Designing an antibody Fv against a DUF424 domain-containing protein

The target, a DUF424 domain-containing protein from unclassified Candidatus Bathyarchaeota: MSIKYSGTQAIVAICDEELLGKTLRDGRIVFHISEEFYGGQLMDVDTALEIAAQYSVVNMVGERVVSRAIELGMVHKAAVIRISGVPHAMILKTWL

The starting antibody Fv: VH: QVQLVQSGAEVKKPGASVKVSCKASGYTFTDYDINWMRQAPGQGLEWMGWIDTKNGKPTYADKFQGRVTFTLDTSISTAYMELSRLRSDDTAVYYCARGPNSIDKEDEPKWGQGTLVTVSS VL: DVVMTQSPLSLPVTLGQPASISCRSSQSLYLFMDIYMLHWYLQKPGQSPQLLIYLASKRAWGVPDRFSGSGSGTDFTLKISRVEAEDVGVYYCMQSLNVPYTFGQGTKLEIK

Predicted starting complex, target first:
């Protein structure tokens, strides 16, 4: 888990440990799971999601973190995108 | 049907305070934050801040810090904006709004109908 | 504060013709990945603003597909492929990356 900033926005990035640094390819789609963005403190999934629940912007990649977020009602199953079978989900709780 | 219904127009003197209500219906109130904007007559939009409806924590634009207070009554699904030490340049239509909770939701974003606050001596 | 500059400020358009509105921010609106915190609103005469486009390119609920948004970094565009009478009003871009959130000056679209 890592917390980054763009302007005044805090961004929580979480990925399953085994995915860090990998590149996912699915047709023309290329998704790099960058250590710069997703790298940070290692922790169990429930602890990471408990911290993430306090933030407006959360980016998640991996079967374990995304599946658990769905079970907790943080992300709707229909909103999950899969790249080479790896699920990706985003929470963006902001006024639009 | 999602609705945000605001309190009626108000006329105030300089130095007074005004409290605008915003009653939500058609959705779970604590699932979406409430933003406050204003629009002076014939002018563009200005963001005043927002309030987290789960924990009641407000964020204010610096311009309004110290003069504005956002509060909630979750039992009646209502948000409040109070602006104190009113000046003539606070004359505007005040709006509450909620938007989509997540980028992946097909939620209906909604603004209240607006509340005209006129500040005149 | 992030300054949002719209062009043009007045846009007379013939019914059925395309329209294009530009919005430039004084700072990058990049959040992460390909996400930009730039949104478009329409305020029809006598109405509250309504969301048209969010995150630069996504249409809000119930918005017709003749509306599209594009852009990145500091430069963004709203396009209407074929203007209809119901499209009359003032269009605002808005950024929500940096507090305070700020709006452009508005672009008044009208039928000539």
């Amino acid at each position: 888990m890592s917390i980054k900033y763009s302007g005044t926005q805090a961004i929580v990035a979480i990925c399953d440990e085994e995915l860090l640094g990998k590149t996912l390819r699915d047709g023309r789609i290329v998704f790099h799971i960058s250590e710069e963005f997703y790298g940070g403190q290692l922790m169990d999934v429930d602890t990471a999601l408990e911290i993430a629940a306090q933030y407006s912007v959360v980016n998640m990649v991996g079967e374990r973190v995304v599946s658990r977020a769905i079970e907790l009602g943080m992300v709707h199953k229909a909103a999950v995108i899969r790249i080479s079978g790896v699920p990706h989900a985003m929470i963006l709780k902001t006024w639009l | 049907q999602v609705q945000l219904v605001q309190s009626g127009a108000e006329v105030k003197k300089p130095g007074a305070s005004v409290k605008v209500s915003c009653k939500a219906s058609g959705y779970t109130f604590t699932d979406y934050d409430i933003n406050w904007m204003r629009q002076a007559p014939g002018q563009g939009l200005e963001w005043m801040g927002w309030i987290d409806t789960k924990n009641g924590k407000p964020t204010y634009a610096d311009k309004f810090q110290g003069r504005v207070t956002f509060t909630l009554d979750t039992s009646i699904s209502t948000a409040y904006m109070e602006l104190s030490r009113l000046r003539s340049d606070d004359t505007a239509v005040y709006y509450c709004a909620r938007g989509p909770n997540s980028i992946d939701k097909e939620d209906e974003p909604k603004w209240g109908q607006g509340t005209l606050v006129t500040v005149s001596s | 504060d992030v300054v949002m500059t719209q062009s043009p400020l007045s846009l007379p358009v013939t019914l059925g013709q395309p329209a294009s509105i530009s919005c430039r921010s004084s700072q990058s609106l990049y959040l992460f990945m390909d996400i930009y915190m730039l949104h478009w609103y329409l305020q029809k005469p006598g109405q509250s603003p309504q969301l048209l486009i969010y995150l630069a390119s996504k249409r809000a609920w119930g918005v017709p597909d003749r509306f599209s948004g594009s852009g990145s970094g500091t430069d963004f565009t709203l396009k209407i492929s074929r203007v209809e009478a119901e499209d009359v009003g003032v269009y605002y871009c808005m950024q929500s990356l940096n507090v305070p959130y700020t709006f452009g000056q508005g672009t008044k679209l009208e039928i000539k």

At the starting site, light CDR-L1 lays hydrophobic side chains across the target's strands, with light F32 against target I11, F37, V57, N59 and M90. Light CDR-L3 hydrogen-bonds to target T8 and Q9, heavy I103 meets target M90 and L92, and light Y41 holds the target's last residue, L96.

Every structure and outcome here is computed by a model, and none is measured in a lab. Antibody residues are marked heavy or light and numbered sequentially along each chain. Each candidate is built from, and compared with, the working design, the best one so far.

Candidate 1. Heavy N35->I with heavy A97->I leaves predicted affinity about the same. Neither original residue has a steady contact, while heavy I35 rests against target L96 and heavy I97 grazes it. Contacts with target W95 also appear elsewhere, but the additions bring no clear benefit, and the starting design stays.

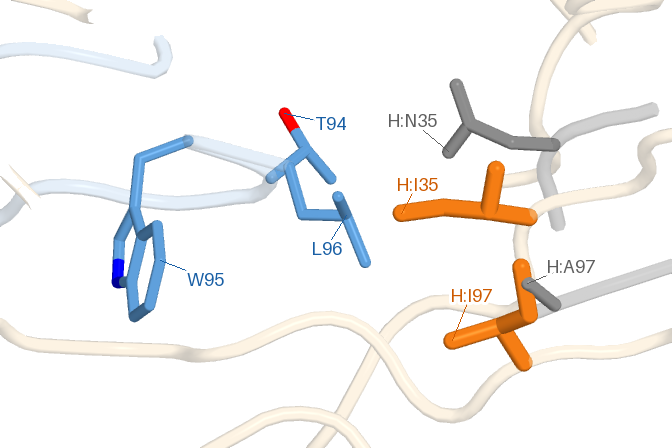
Heavy N35->I and A97->I beside target T94, W95 and L96, with old side chains gray, new ones orange and target residues blue. Dashes in these pictures mark polar contacts in a single prediction; the description keeps to bonds found in a majority of the models.

Candidate 2. Light L31->Y with light H39->V is predicted to weaken binding. Light L31 originally lies against target Q9 and I11, and light H39 skims target L96. The model cannot place the variant reliably. Tyrosine may be too bulky for the leucine's space, but either substitution could be responsible, and both are dropped.

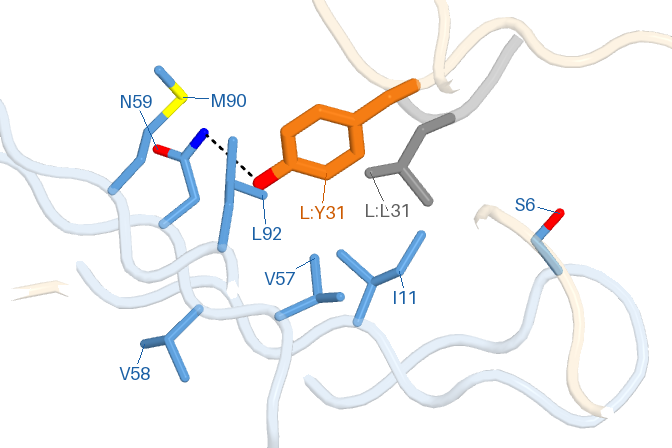
Light L31->Y among target S6, I11, V57, N59 and M90.

Candidate 3. With heavy D104->T and light S96->N, predicted binding is essentially unchanged. Heavy 104 gives up a faint contact with target H76. Light 96 trades a backbone hydrogen bond to target Q9 for glancing contacts with target Q9, T94 and W95. Gains elsewhere, including heavy W111 against target L96, may compensate. Neither substitution is kept.

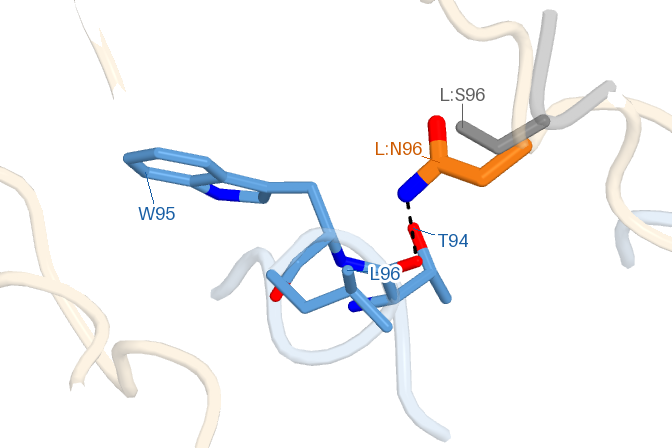
Light S96->N next to target T94, W95 and L96.

Candidate 4. Light L31->Q with light M33->F makes the antibody far less likely to bind, by the model. In the working design, light L31 touches target Q9 and I11, and light M33 touches target F31 and H88. The variant has no dependable placement. A polar amide beside target I11, or a rigid ring replacing flexible methionine, could spoil the fit. The pair is discarded.

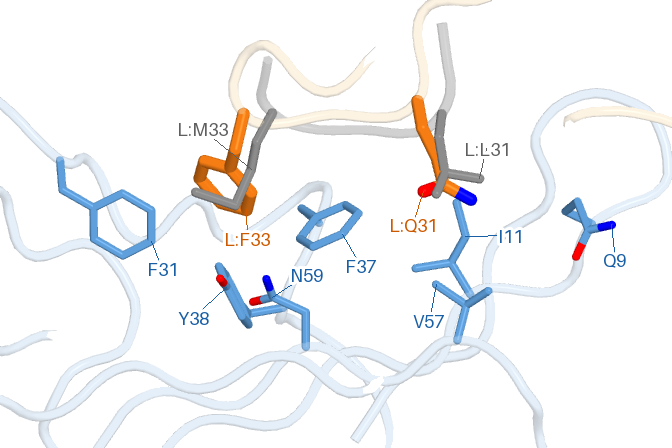
Light L31->Q and M33->F, laid onto the earlier design's pose, with target Q9, I11, F31 and Y38.

Candidate 5. For heavy N35->D with light Y30->K, predicted affinity is lower. Heavy N35 has no steady contact to lose, and light Y30 bonds to target S6 through its backbone. The new pose is too uncertain to explain the drop, though either added charge might be costly to shield from water. The working design stands.

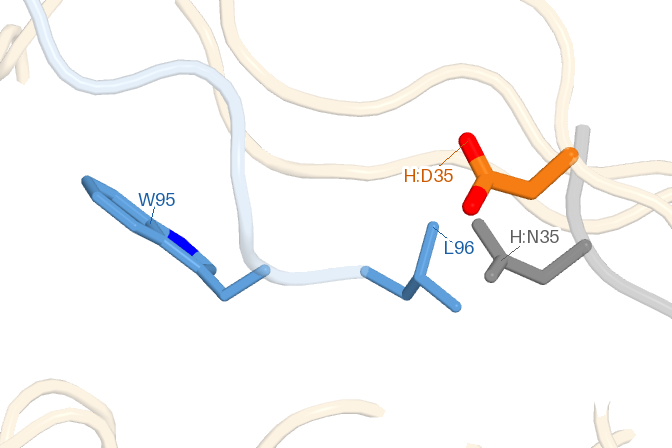
Heavy N35->D near target W95 and L96.

Candidate 6. Light Y101->Q makes little difference to predicted binding. The tyrosine only brushes target Q9 and T94, whereas glutamine settles against target W95. Meanwhile, light S96 and L97 lose backbone hydrogen bonds to target Q9 and T8, and light N98 gains a bond to target T8. The exchange looks even, and tyrosine stays.

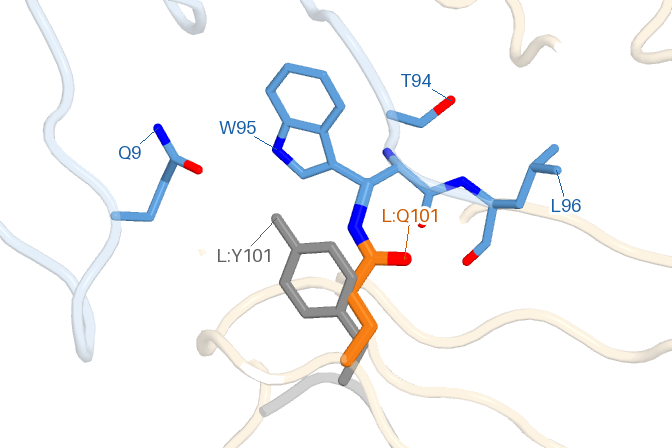
Light Y101->Q with target Q9, T94, W95 and L96.

Candidate 7. After light F32->L, the antibody is about as likely to bind, by the model. Leucine keeps target I11 and M90 but loses the ring's contacts with target F37, V57 and N59. Light L31 picks up target V57, which may help the loop tolerate a smaller hydrophobic residue. Phenylalanine is retained.

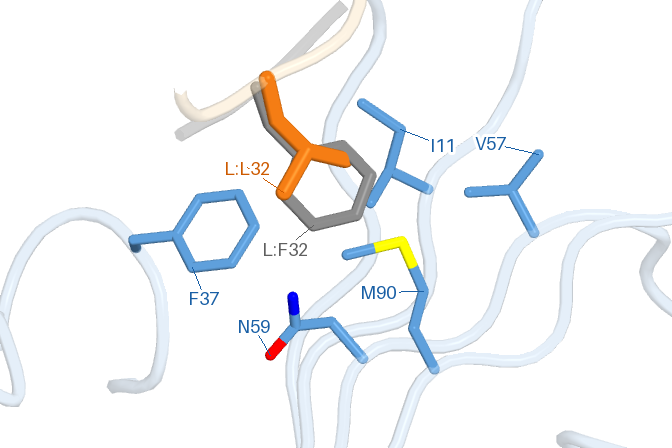
Light F32->L among target I11, F37, V57, N59 and M90.

Candidate 8. Light L97->G is predicted to impair binding. Leucine leans on target S6 and Q9 while its backbone bonds to target T8. Glycine hardly reaches target S6 and Q9 and loses that bond, and light L31, F32 and S96 shed contacts too. The leucine probably steadies this whole edge of the interface, and it stays.

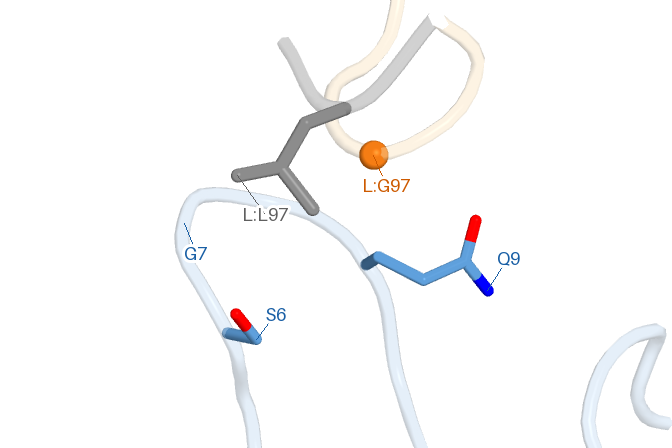
Light L97->G beside target S6, G7 and Q9.

Candidate 9. Combining light I35->E and light L97->N lowers predicted affinity. Light I35 normally covers target M90, and light L97 sits against target S6 and Q9. No trustworthy pose emerges for the variant. Replacing hydrophobic contacts with charged or polar groups is a plausible cause, though the effects cannot be separated. Both are dropped.

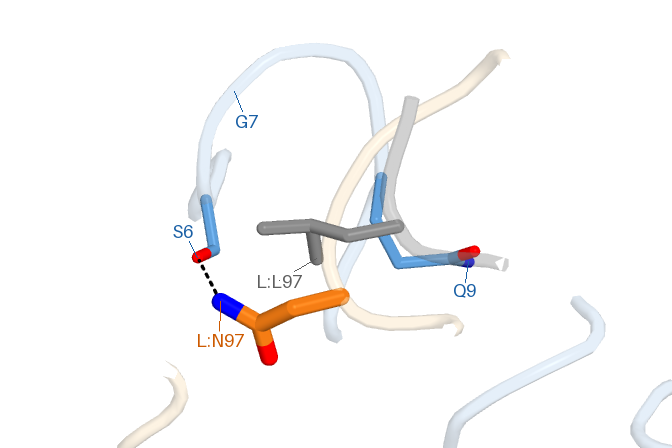
Light L97->N with target S6, G7 and Q9.

Candidate 10. Heavy N101->P is predicted neither to strengthen nor to weaken binding appreciably. Asparagine makes only marginal contact with target L92 and K93, and proline with target L92 alone, so there seems little to lose or gain locally. Some light chain contacts rearrange, and the working design is unchanged.

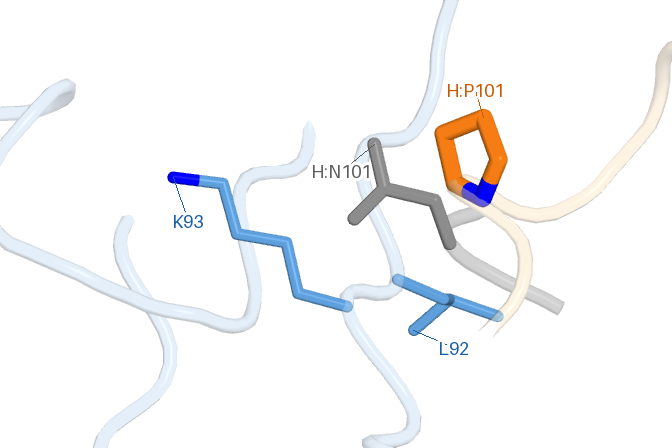
Heavy N101->P next to target L92 and K93.

Candidate 11. Heavy G99->S with heavy P100->G is predicted to improve binding. Both original residues merely skim the target's tail, as does the new serine. Heavy G100, however, forms a backbone-to-backbone hydrogen bond with target W95, and heavy N101 pairs likewise with target L92. Heavy E108 meets target W95 and heavy W111 bonds to target L96, while some light chain contacts fade. Removing proline frees a backbone NH and may let CDR-H3 align with the tail, although neither substitution is tested alone. Both enter the working design.

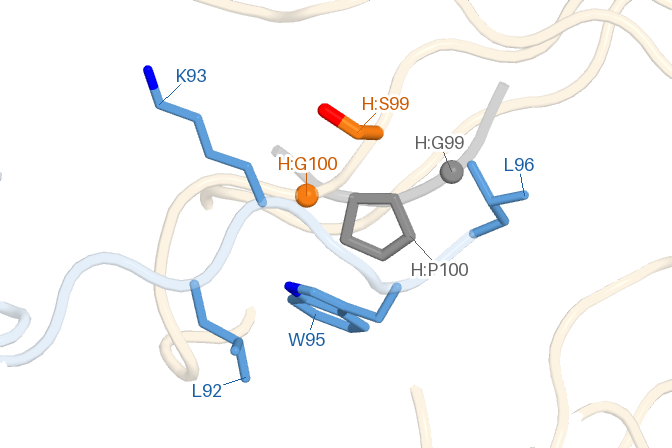
Heavy G99->S and P100->G along target L92, K93, W95 and L96.

Candidate 12. With light M33->Q, predicted affinity is higher. Glutamine preserves methionine's contact with target F31 and adds hydrogen bonds to target Y38 and N59, while light F32 gains contact with target V57. An amide of similar reach apparently satisfies polar groups at the rim of this hydrophobic patch. The substitution is carried forward.

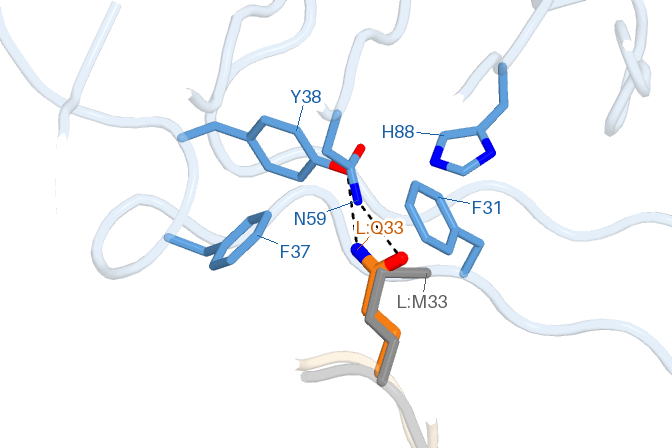
Light M33->Q among target F31, F37, Y38, N59 and H88.

Candidate 13. Heavy N101->R is predicted to strengthen binding. In the working design, the asparagine rests against target K93. Arginine hydrogen-bonds to the backbone of target G73 and pairs its own backbone with target L92, and heavy D104 comes against target A79. Its length probably allows a reach that asparagine and proline lack. Light L97 loses a bond to target T8, but the arginine is kept.

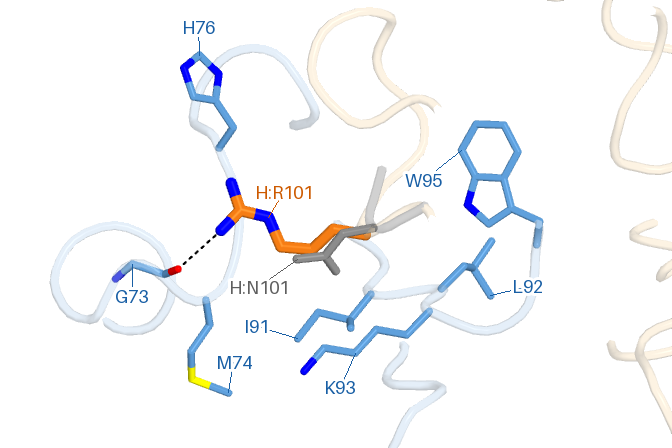
Heavy N101->R with target G73, M74, H76, L92 and K93.

Candidate 14. Heavy P109->A with light M37->L yields an antibody that is more likely to bind, by the model. Alanine touches target W95 and L96, as proline does, while light 37 goes from firm contact with target T94 to grazing target Q9, L92 and T94. These contacts do not explain the gain. It may be indirect, since heavy S102 and light S96 gain backbone hydrogen bonds to target W95 and Q9, respectively. Both substitutions join the working design.

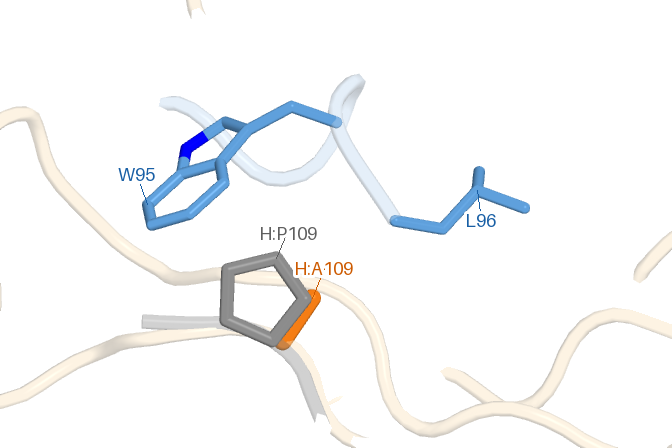
Heavy P109->A beside target W95 and L96.

Candidate 15. For heavy I103->V with light H39->R, predicted affinity is much lower. Heavy I103 by now only brushes target M90 and L92, whereas light H39 lies against target W95. The model finds no convincing arrangement for the variant. A long, charged arginine could crowd the target's tail, though the valine may contribute. Neither is adopted.

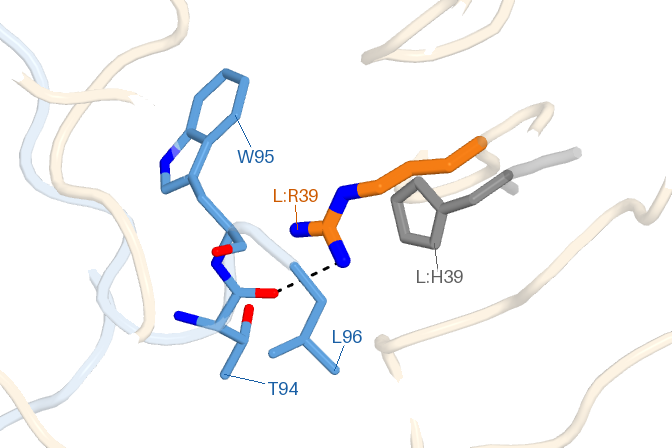
Light H39->R near target T94, W95 and L96.

Candidate 16. Light F32->L with light V99->L is predicted to impair binding. The ring's broad contact shrinks to target I11 alone, and light Q33 loses target F31 and Y38. Light 99 keeps its backbone bond to target T8 but no longer nestles against it. Since light F32->L alone is neutral in candidate 7, either light V99->L hurts or the ring matters more in this updated design. The pair is dropped.

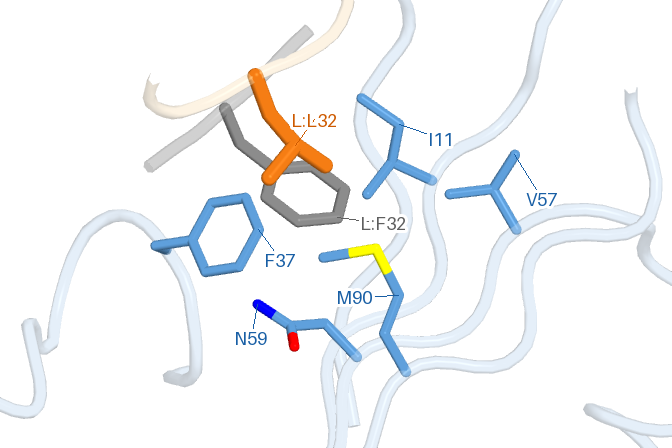
Light F32->L with target I11, F37, V57, N59 and M90.

Candidate 17. Light L37->T with light N98->S leaves predicted affinity roughly level. Light 37 still makes only faint contact with target T94, and serine reproduces asparagine's hydrogen bond to the backbone of target T8. The smaller residues seem to do much the same jobs, and the working design stands.

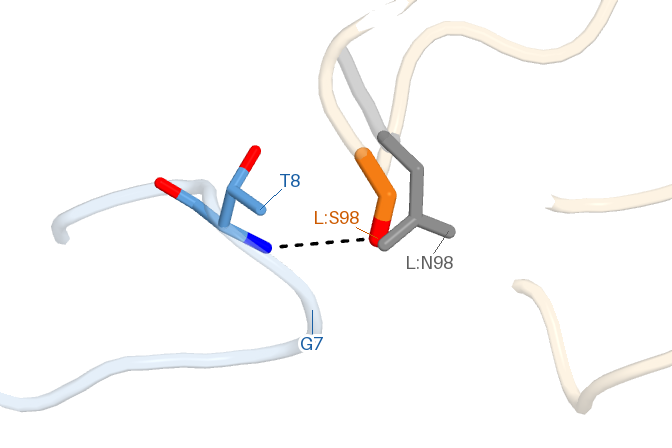
Light N98->S beside target G7 and T8.

The best design overall is candidate 14, which carries heavy G99->S, P100->G, N101->R and P109->A with light M33->Q and M37->L. By the model, it is far more likely to bind than the start, and its interface is predicted with confidence.

Its sequence: VH: QVQLVQSGAEVKKPGASVKVSCKASGYTFTDYDINWMRQAPGQGLEWMGWIDTKNGKPTYADKFQGRVTFTLDTSISTAYMELSRLRSDDTAVYYCARSGRSIDKEDEAKWGQGTLVTVSS VL: DVVMTQSPLSLPVTLGQPASISCRSSQSLYLFQDIYLLHWYLQKPGQSPQLLIYLASKRAWGVPDRFSGSGSGTDFTLKISRVEAEDVGVYYCMQSLNVPYTFGQGTKLEIK

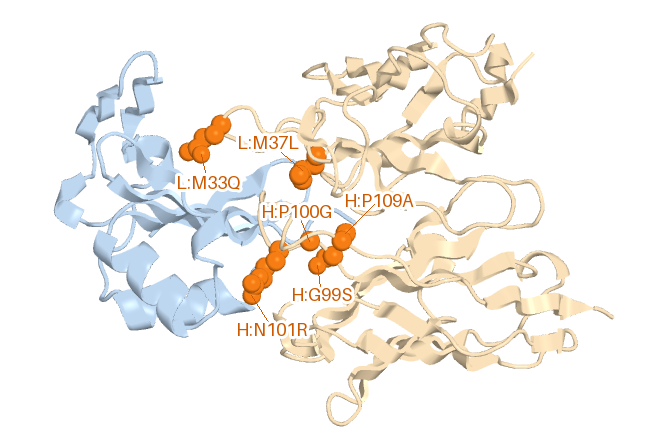
The whole final complex, with the target pale blue, the antibody pale orange and side chains that differ from the start as orange spheres.

The predictions favor a binder that grips the target's tail, L92 to L96, through both backbone and side chains. In CDR-H3, that means small residues at heavy 99, 100 and 109, though each is tested only in a pair, and a long hydrogen-bond donor at heavy 101 to reach target G73. Heavy W111 and light H39 and Y41 help enclose target W95 and L96.

Across target I11 and M90, the predictions favor hydrophobic side chains at light 31, 32 and 35, with phenylalanine the safer choice at light 32. Beside them, glutamine at light 33 suits target Y38 and N59. Along target S6 to Q9, they favor leucine at light 97 and a small hydrogen-bonding residue at light 98.

The clearest thing to avoid is glycine at light 97. With less certainty, because the evidence comes from pairs, the predictions also disfavor tyrosine or glutamine at light 31, an aromatic ring at light 33, valine or arginine at light 39, and new charges at heavy 35, light 30 or light 35.